A phenylalanine on a loop of the target, a bacterial SHSP domain-containing protein, offered two kinds of grip: a ring to pack against and a backbone open to hydrogen bonds. The starting design, a helical minibinder of 93 residues, used both. Every structure and every verdict on binding here came from computation, not from experiment.

Target sequence: MIKFKSKKSIDDEIIRLLAGFSQMHLPALMDELNKWHPPVDVIEVEDKLIIIAEIAGMSIENIKITQNEDIITIQGTREETTGKTAPVFHHMEINYGPFERNIKIPTYFVDGKINAKYRNGFLQIEIERAEITIRKIEIE

Starting binder sequence: SSEELAEENREILDEAVERFMKQVPLSPEVKEELEEVVEKVRELIDLVGIEGGIFIALAIVILIYKDKPTLERLAKKLMNIVYDVYQKRKAKQ

That phenylalanine was target F89. The binder's loop from V24 to S27 ran alongside it, while the binder's third helix lay against a greasy helical surface formed by target L17, L18, F21, L26, M30 and L33. The fourth helix reached target M30, N34 and M92, and its R73 and K77 formed salt bridges with target E80. Each design below added substitutions to the best binder so far and was compared with it.

With S27→V + Y86→N, computed binding fell sharply. Binder S27 had hydrogen-bonded to the backbone of target F89 and touched H90, while Y86, in the fourth helix, had rested on target L26. Valine lacks serine's hydroxyl, and asparagine offers little hydrophobic surface. Either loss could have mattered, but the complex could not be modelled reliably enough to tell.

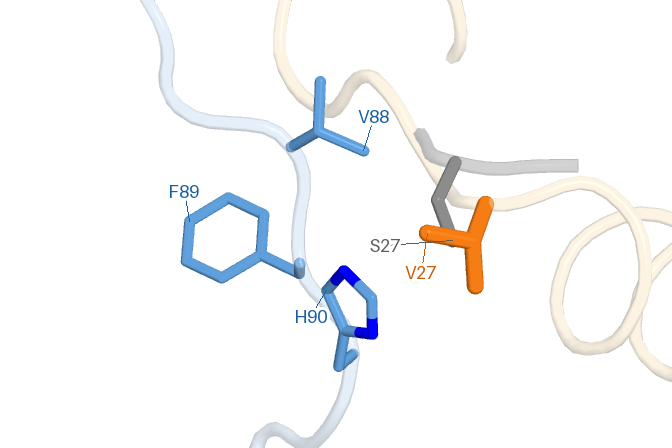
Binder S27→V beside target V88, F89 and H90, with the old side chain gray, the new one orange and target residues blue. Each close-up shows one of several predicted models, with close polar atoms joined by dashes; the description keeps to bonds found in a majority of the models.

A59→R + T70→D + K76→R was also far inferior by the score, and its placement was uncertain. Binder A59, in the third helix, had sat against target L17 and L33, whereas T70 and K76 only grazed the target. A long, charged arginine in that hydrophobic spot was the likeliest culprit, though it was not tested alone.

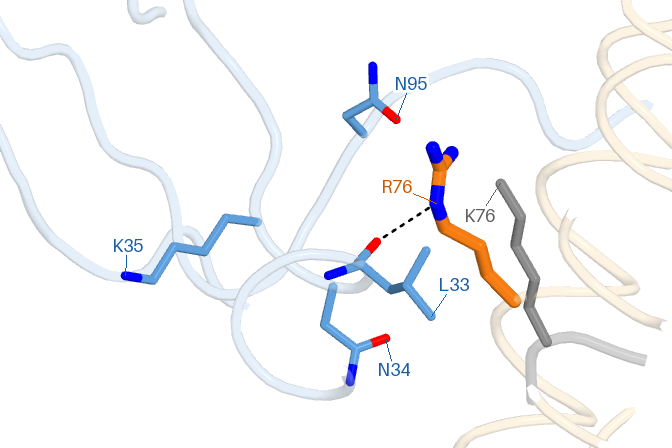
Binder K76→R near target L33, N34, K35 and N95.

G49→P + I60→V improved predicted binding. Binder position 49, in a loop, made no lasting target contact before or after. In the third helix, I60 had made none either, but V60 packed against target L17, L18 and F21, and binder L47 reached target L18. The shorter side chain may have let the helix settle, or proline may have stiffened the loop. Both substitutions were carried forward.

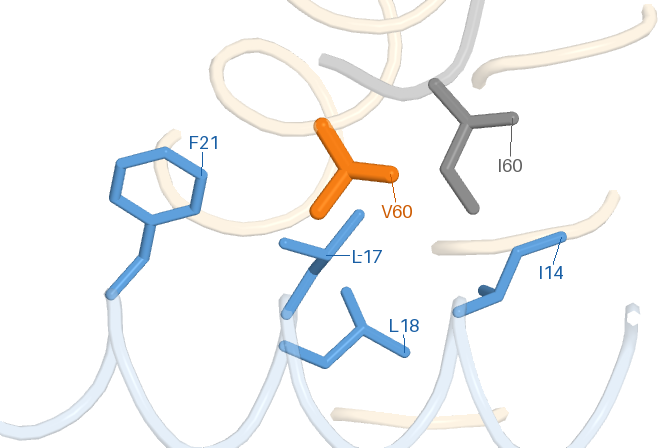
Binder I60→V with target I14, L17, L18 and F21.

S27→N + L47→E + T70→A was predicted to be harmless, but brought no gain and was set aside. Binder N27 kept the backbone pairing with target F89 and formed a hydrogen bond to H90. E47, in the second helix, still touched target L18. A70 gave up threonine's hydrogen bond to the backbone of target M92 and rested on E93, so that bond appeared dispensable in this combination.

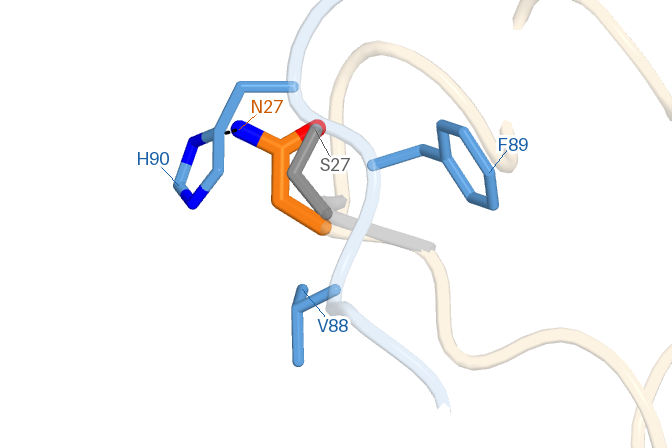
Binder S27→N alongside target V88, F89 and H90.

Computed binding went down with A59→I. The binder's alanine had touched target F21, L29 and L33, and isoleucine kept only the latter two. Nearby, binder L47, I56 and V60 lost contact with target L18, F21 and L17, respectively. Even a hydrophobic side chain could apparently be too large here, propping the helices apart.

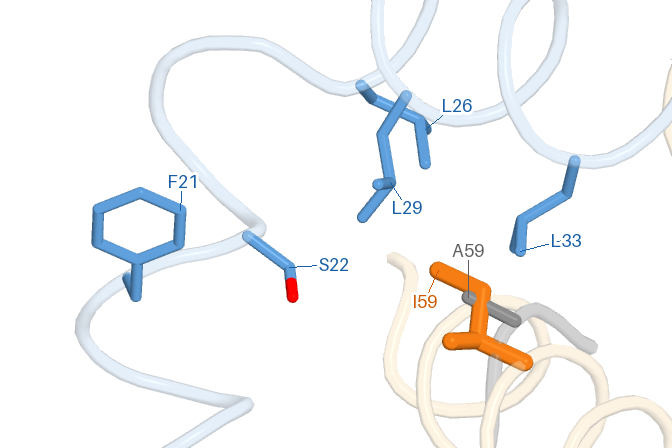
Binder A59→I among target F21, S22, L26, L29 and L33.

V60→E + M79→L left predicted binding essentially unchanged. Binder L79 took over methionine's packing on target M30 and L33, as suits a side chain of similar size and character. E60 left the target's L17, L18 and F21 patch and lay near the like charge of target D11. The binder shifted and shed other contacts with that patch, so the similar score described a different arrangement. Neither substitution was kept.

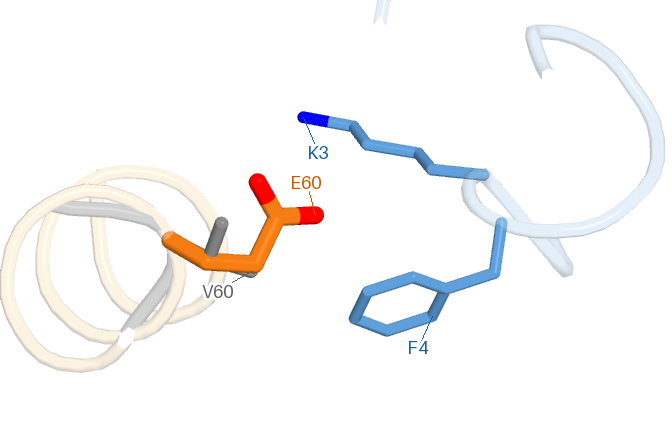
Binder V60→E with target K3 and F4, the old binder laid onto the new pose.

P25→K + L26→Y + Y83→M was predicted to be harmful. In the binder's loop, K25 kept the backbone bond to target F89 but lost P87, while Y26 added contact with target M92. In the fourth helix, M83 held target M30 but not target L26, which also slipped away from binder F55 and Y86. Losing this aromatic cover may have outweighed the gains, although the substitutions were not separated.

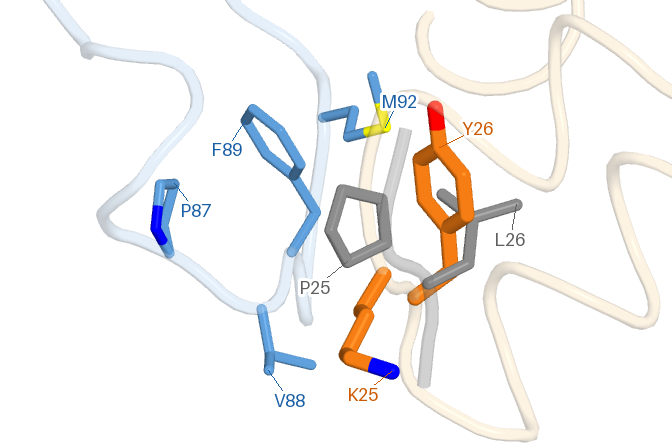
Binder P25→K + L26→Y with target P87, V88, F89 and M92.

P25→F + L74→S + M79→F reduced predicted binding. Binder F25 still paired with the backbone of target F89 and exchanged contact with P87 for A86. S74 hardly reached target M92, which leucine had packed against, and F79 moved from target M30 and L33 to L33 and N34. Weaker packing by the fourth helix was one plausible cause.

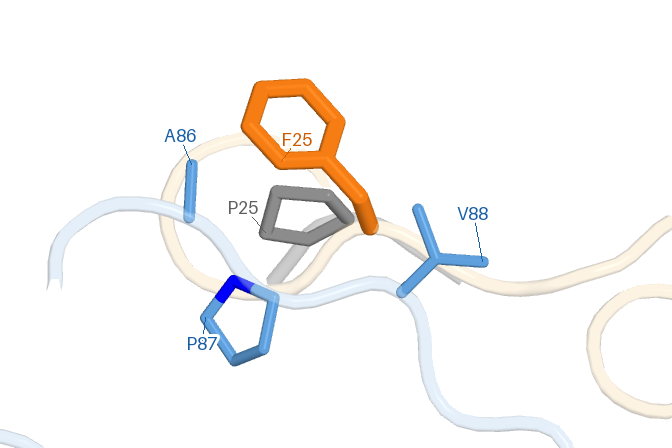
Binder P25→F beside target A86, P87 and V88.

P69→F was inferior by the score. Both side chains touched target E93, so the contacts did not account for the drop. Proline often suits the beginning of a helix, where this binder residue sat, and its shape may have mattered more than added surface.

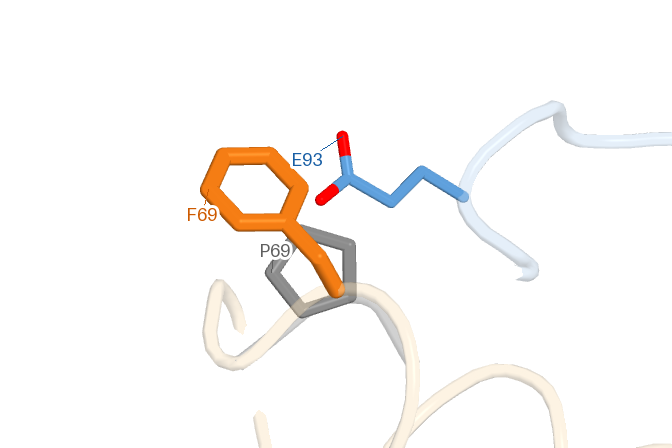
Binder P69→F next to target E93.

Computed binding held about level with L47→V + F55→L, and the pair was not kept. Binder V47 retained target L18 and also reached F4 and I10. L55, in the third helix, covered target L26 and M30 as phenylalanine had, suggesting that a ring was not essential there. Elsewhere, binder A59 lost target L33 and Y83 lost target L26.

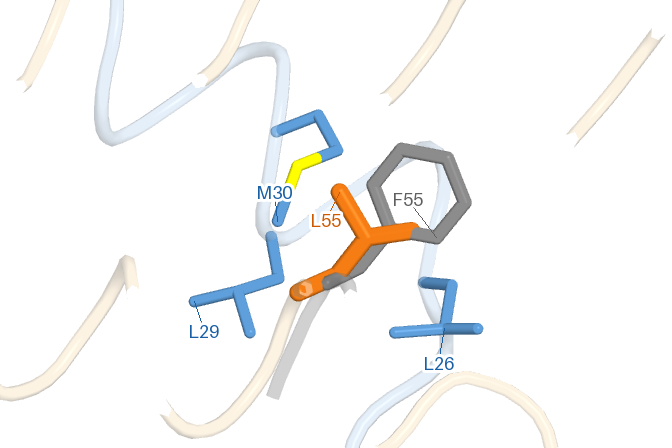
Binder F55→L with target L26, L29 and M30.

L74→R lowered computed binding. The binder's arginine still touched target M92, and its neighbours T70 and R73 even gained contacts with target E93 and I94. The contacts alone did not explain the loss, but a charged group is probably a poorer partner for methionine than leucine is. That reading also fitted the earlier design with polar serine here.

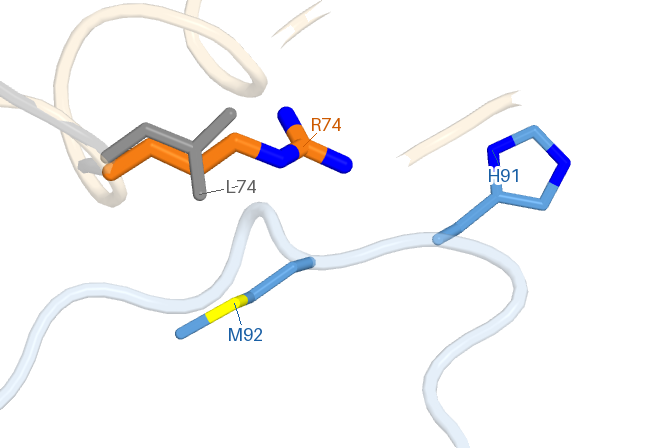
Binder L74→R beside target H91 and M92.

L47→F made little difference to the score and was not adopted. The ring only brushed target L18, where leucine had packed. Glutamate and valine had also been tolerated at binder position 47, so this contact seemed peripheral.

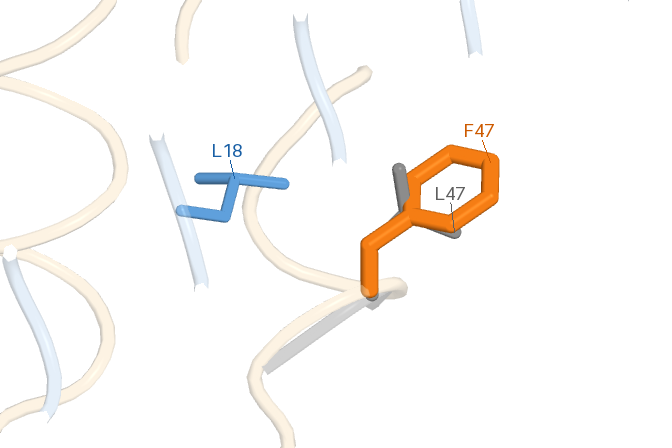
Binder L47→F near target L18.

V60→E, this time alone, was predicted to be harmless. Again the binder moved: E60 touched target I10 in place of L17, L18 and F21, and binder L47 and V48 let go of target L18. The model apparently accommodated the charge by moving it away from the hydrophobic patch. With nothing gained, valine stayed.

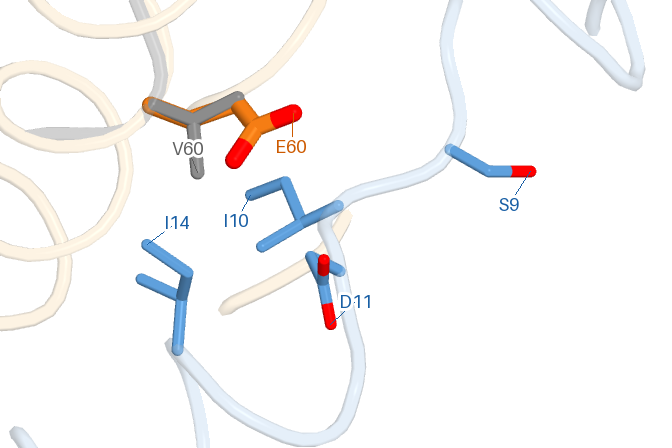
Binder V60→E with target S9, I10, D11 and I14, the old binder laid onto the new pose.

Predicted binding was reduced by S27→K + N80→F. Binder K27 kept the backbone pairing with target F89 and touched V88 and H90, but lacked serine's additional hydrogen bond to that backbone. F80, in the fourth helix, gave up asparagine's hydrogen bond to target N34 and found no regular partner. Either polar loss could have been responsible.

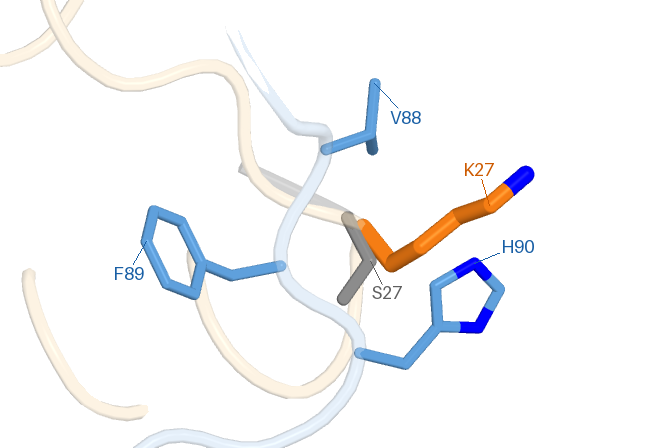
Binder S27→K alongside target V88, F89 and H90.

K66→R was about equal by the score and was left behind. This binder loop position held no persistent target contact with either residue, and the positive charge was preserved.

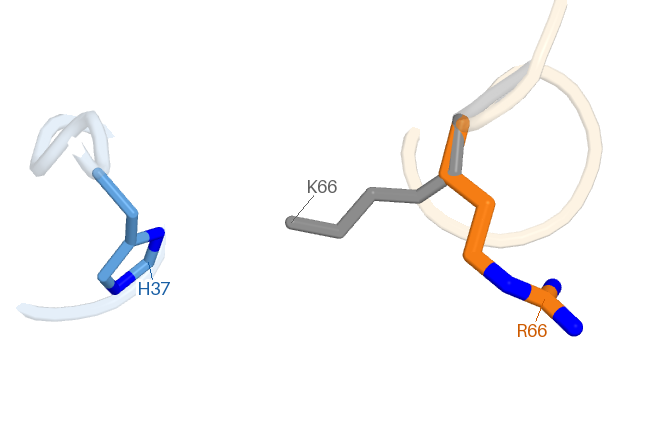
Binder K66→R with target H37.

Computed binding dropped steeply with L44→E + V48→K + I62→A, and no dependable complex was predicted. Binder V48 had packed on target L18 and I62 on target L33, while L44 had skimmed target I14. Adding charges and trimming a hydrophobic side chain could have damaged the interface, the binder's own core, or both.

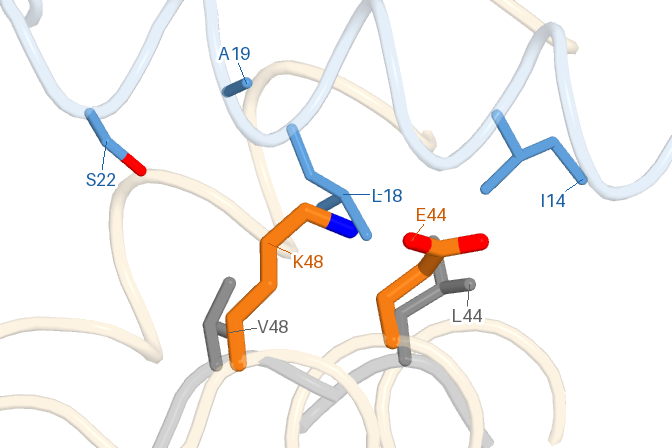
Binder V48→K + L44→E near target I14, L18, A19 and S22, the variant laid onto the earlier design's pose.

L58→F was predicted to be helpful and joined the best design so far. Neither side chain at this third-helix position made lasting contact with the target. Binder K77 regained target M92, but that had also happened in designs that did not improve. The benefit was probably indirect, perhaps through firmer packing within the binder.

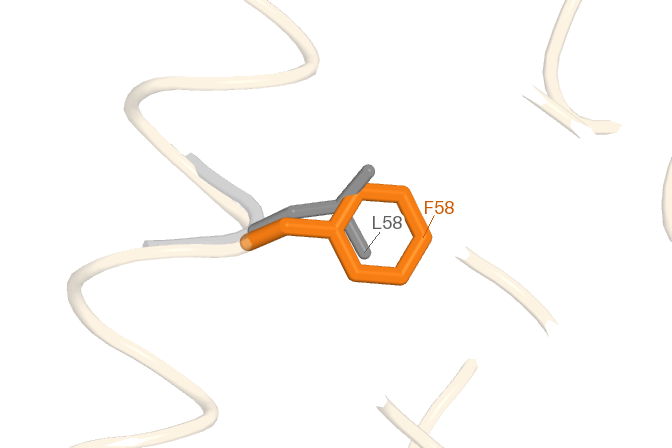
Binder L58→F, with no target residue close enough to be drawn.

Computed binding went up with P25→G + I56→L + L63→K. Binder G25 traded proline's side-chain packing for a backbone hydrogen bond to target P87, while keeping the one to F89. Glycine has the backbone NH that proline lacks, and its flexibility may have allowed a pairing not seen with lysine or phenylalanine. In the third helix, L56 kept target F21 and S22 but lost L18, and K63 kept target F21 but lost L17. All three were carried forward, with their individual contributions unresolved.

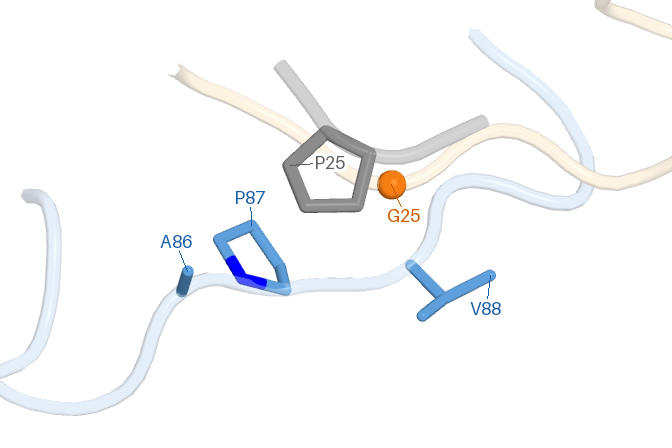
Binder P25→G beside target A86, P87 and V88.

A59→G + I64→L + Q87→P was superior by the score, and all three were kept. Binder G59 only grazed target F21 and L33, but L64 packed on target I14, which isoleucine had scarcely reached, and V60 recovered target F21. Position 87 of the binder made no regular target contact either way. Removing bulk at 59 may have eased the fit, consistent with the poorer designs bearing isoleucine or arginine there, though glycine was not tested alone.

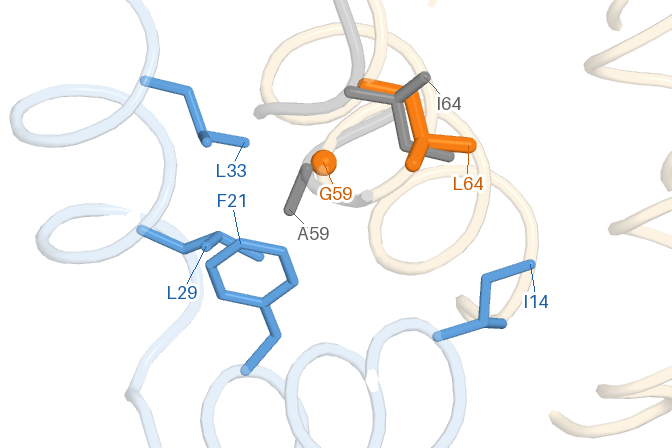
Binder A59→G + I64→L with target I14, F21, L29 and L33.

That design was the best overall, with a confidently modelled interface and predicted binding far above the start. It carried P25→G + G49→P + I56→L + L58→F + A59→G + I60→V + L63→K + I64→L + Q87→P, and its K63 formed a salt bridge with target E32.

Final binder sequence: SSEELAEENREILDEAVERFMKQVGLSPEVKEELEEVVEKVRELIDLVPIEGGIFLAFGVVIKLYKDKPTLERLAKKLMNIVYDVYPKRKAKQ

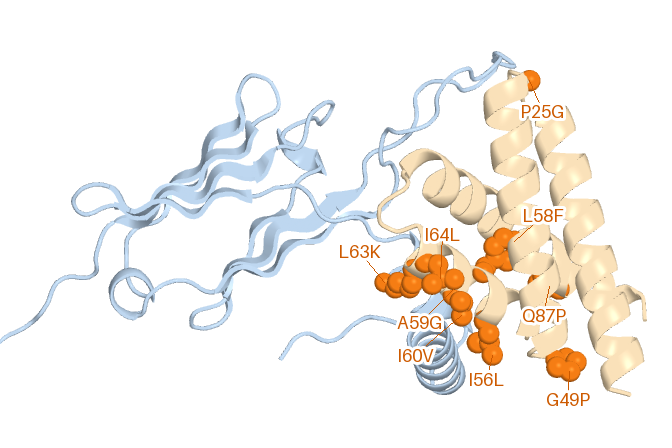
The whole final complex, with the target pale blue, the binder pale orange and the side chains that differ from the start as orange spheres.

For this target, the predictions favored a binder loop that paired backbone to backbone with target P87 and F89, with glycine at binder position 25 and a small hydrogen-bonding residue, serine or asparagine, at 27. Against the target's helical surface from I14 to L33, they favored hydrophobic side chains at binder positions 48, 55, 56, 64, 79 and 83, with alanine or glycine at 59. Valine at 60 fitted that surface, although glutamate scored similarly in a shifted pose. Phenylalanine at 58 helped from outside the interface.

Along the fourth helix, the favored designs kept P69, placed L74 on target M92, paired R73 and K77 with target E80, and hydrogen-bonded N80 to target N34. Binder positions 47 and 66 tolerated the changes tried. The clearest things to avoid were bulk at 59, arginine at 74 and phenylalanine at 69. Combined substitutions also cautioned against removing the polar bonds at 27 and 80 or stripping hydrophobic side chains from 44, 48 and 62.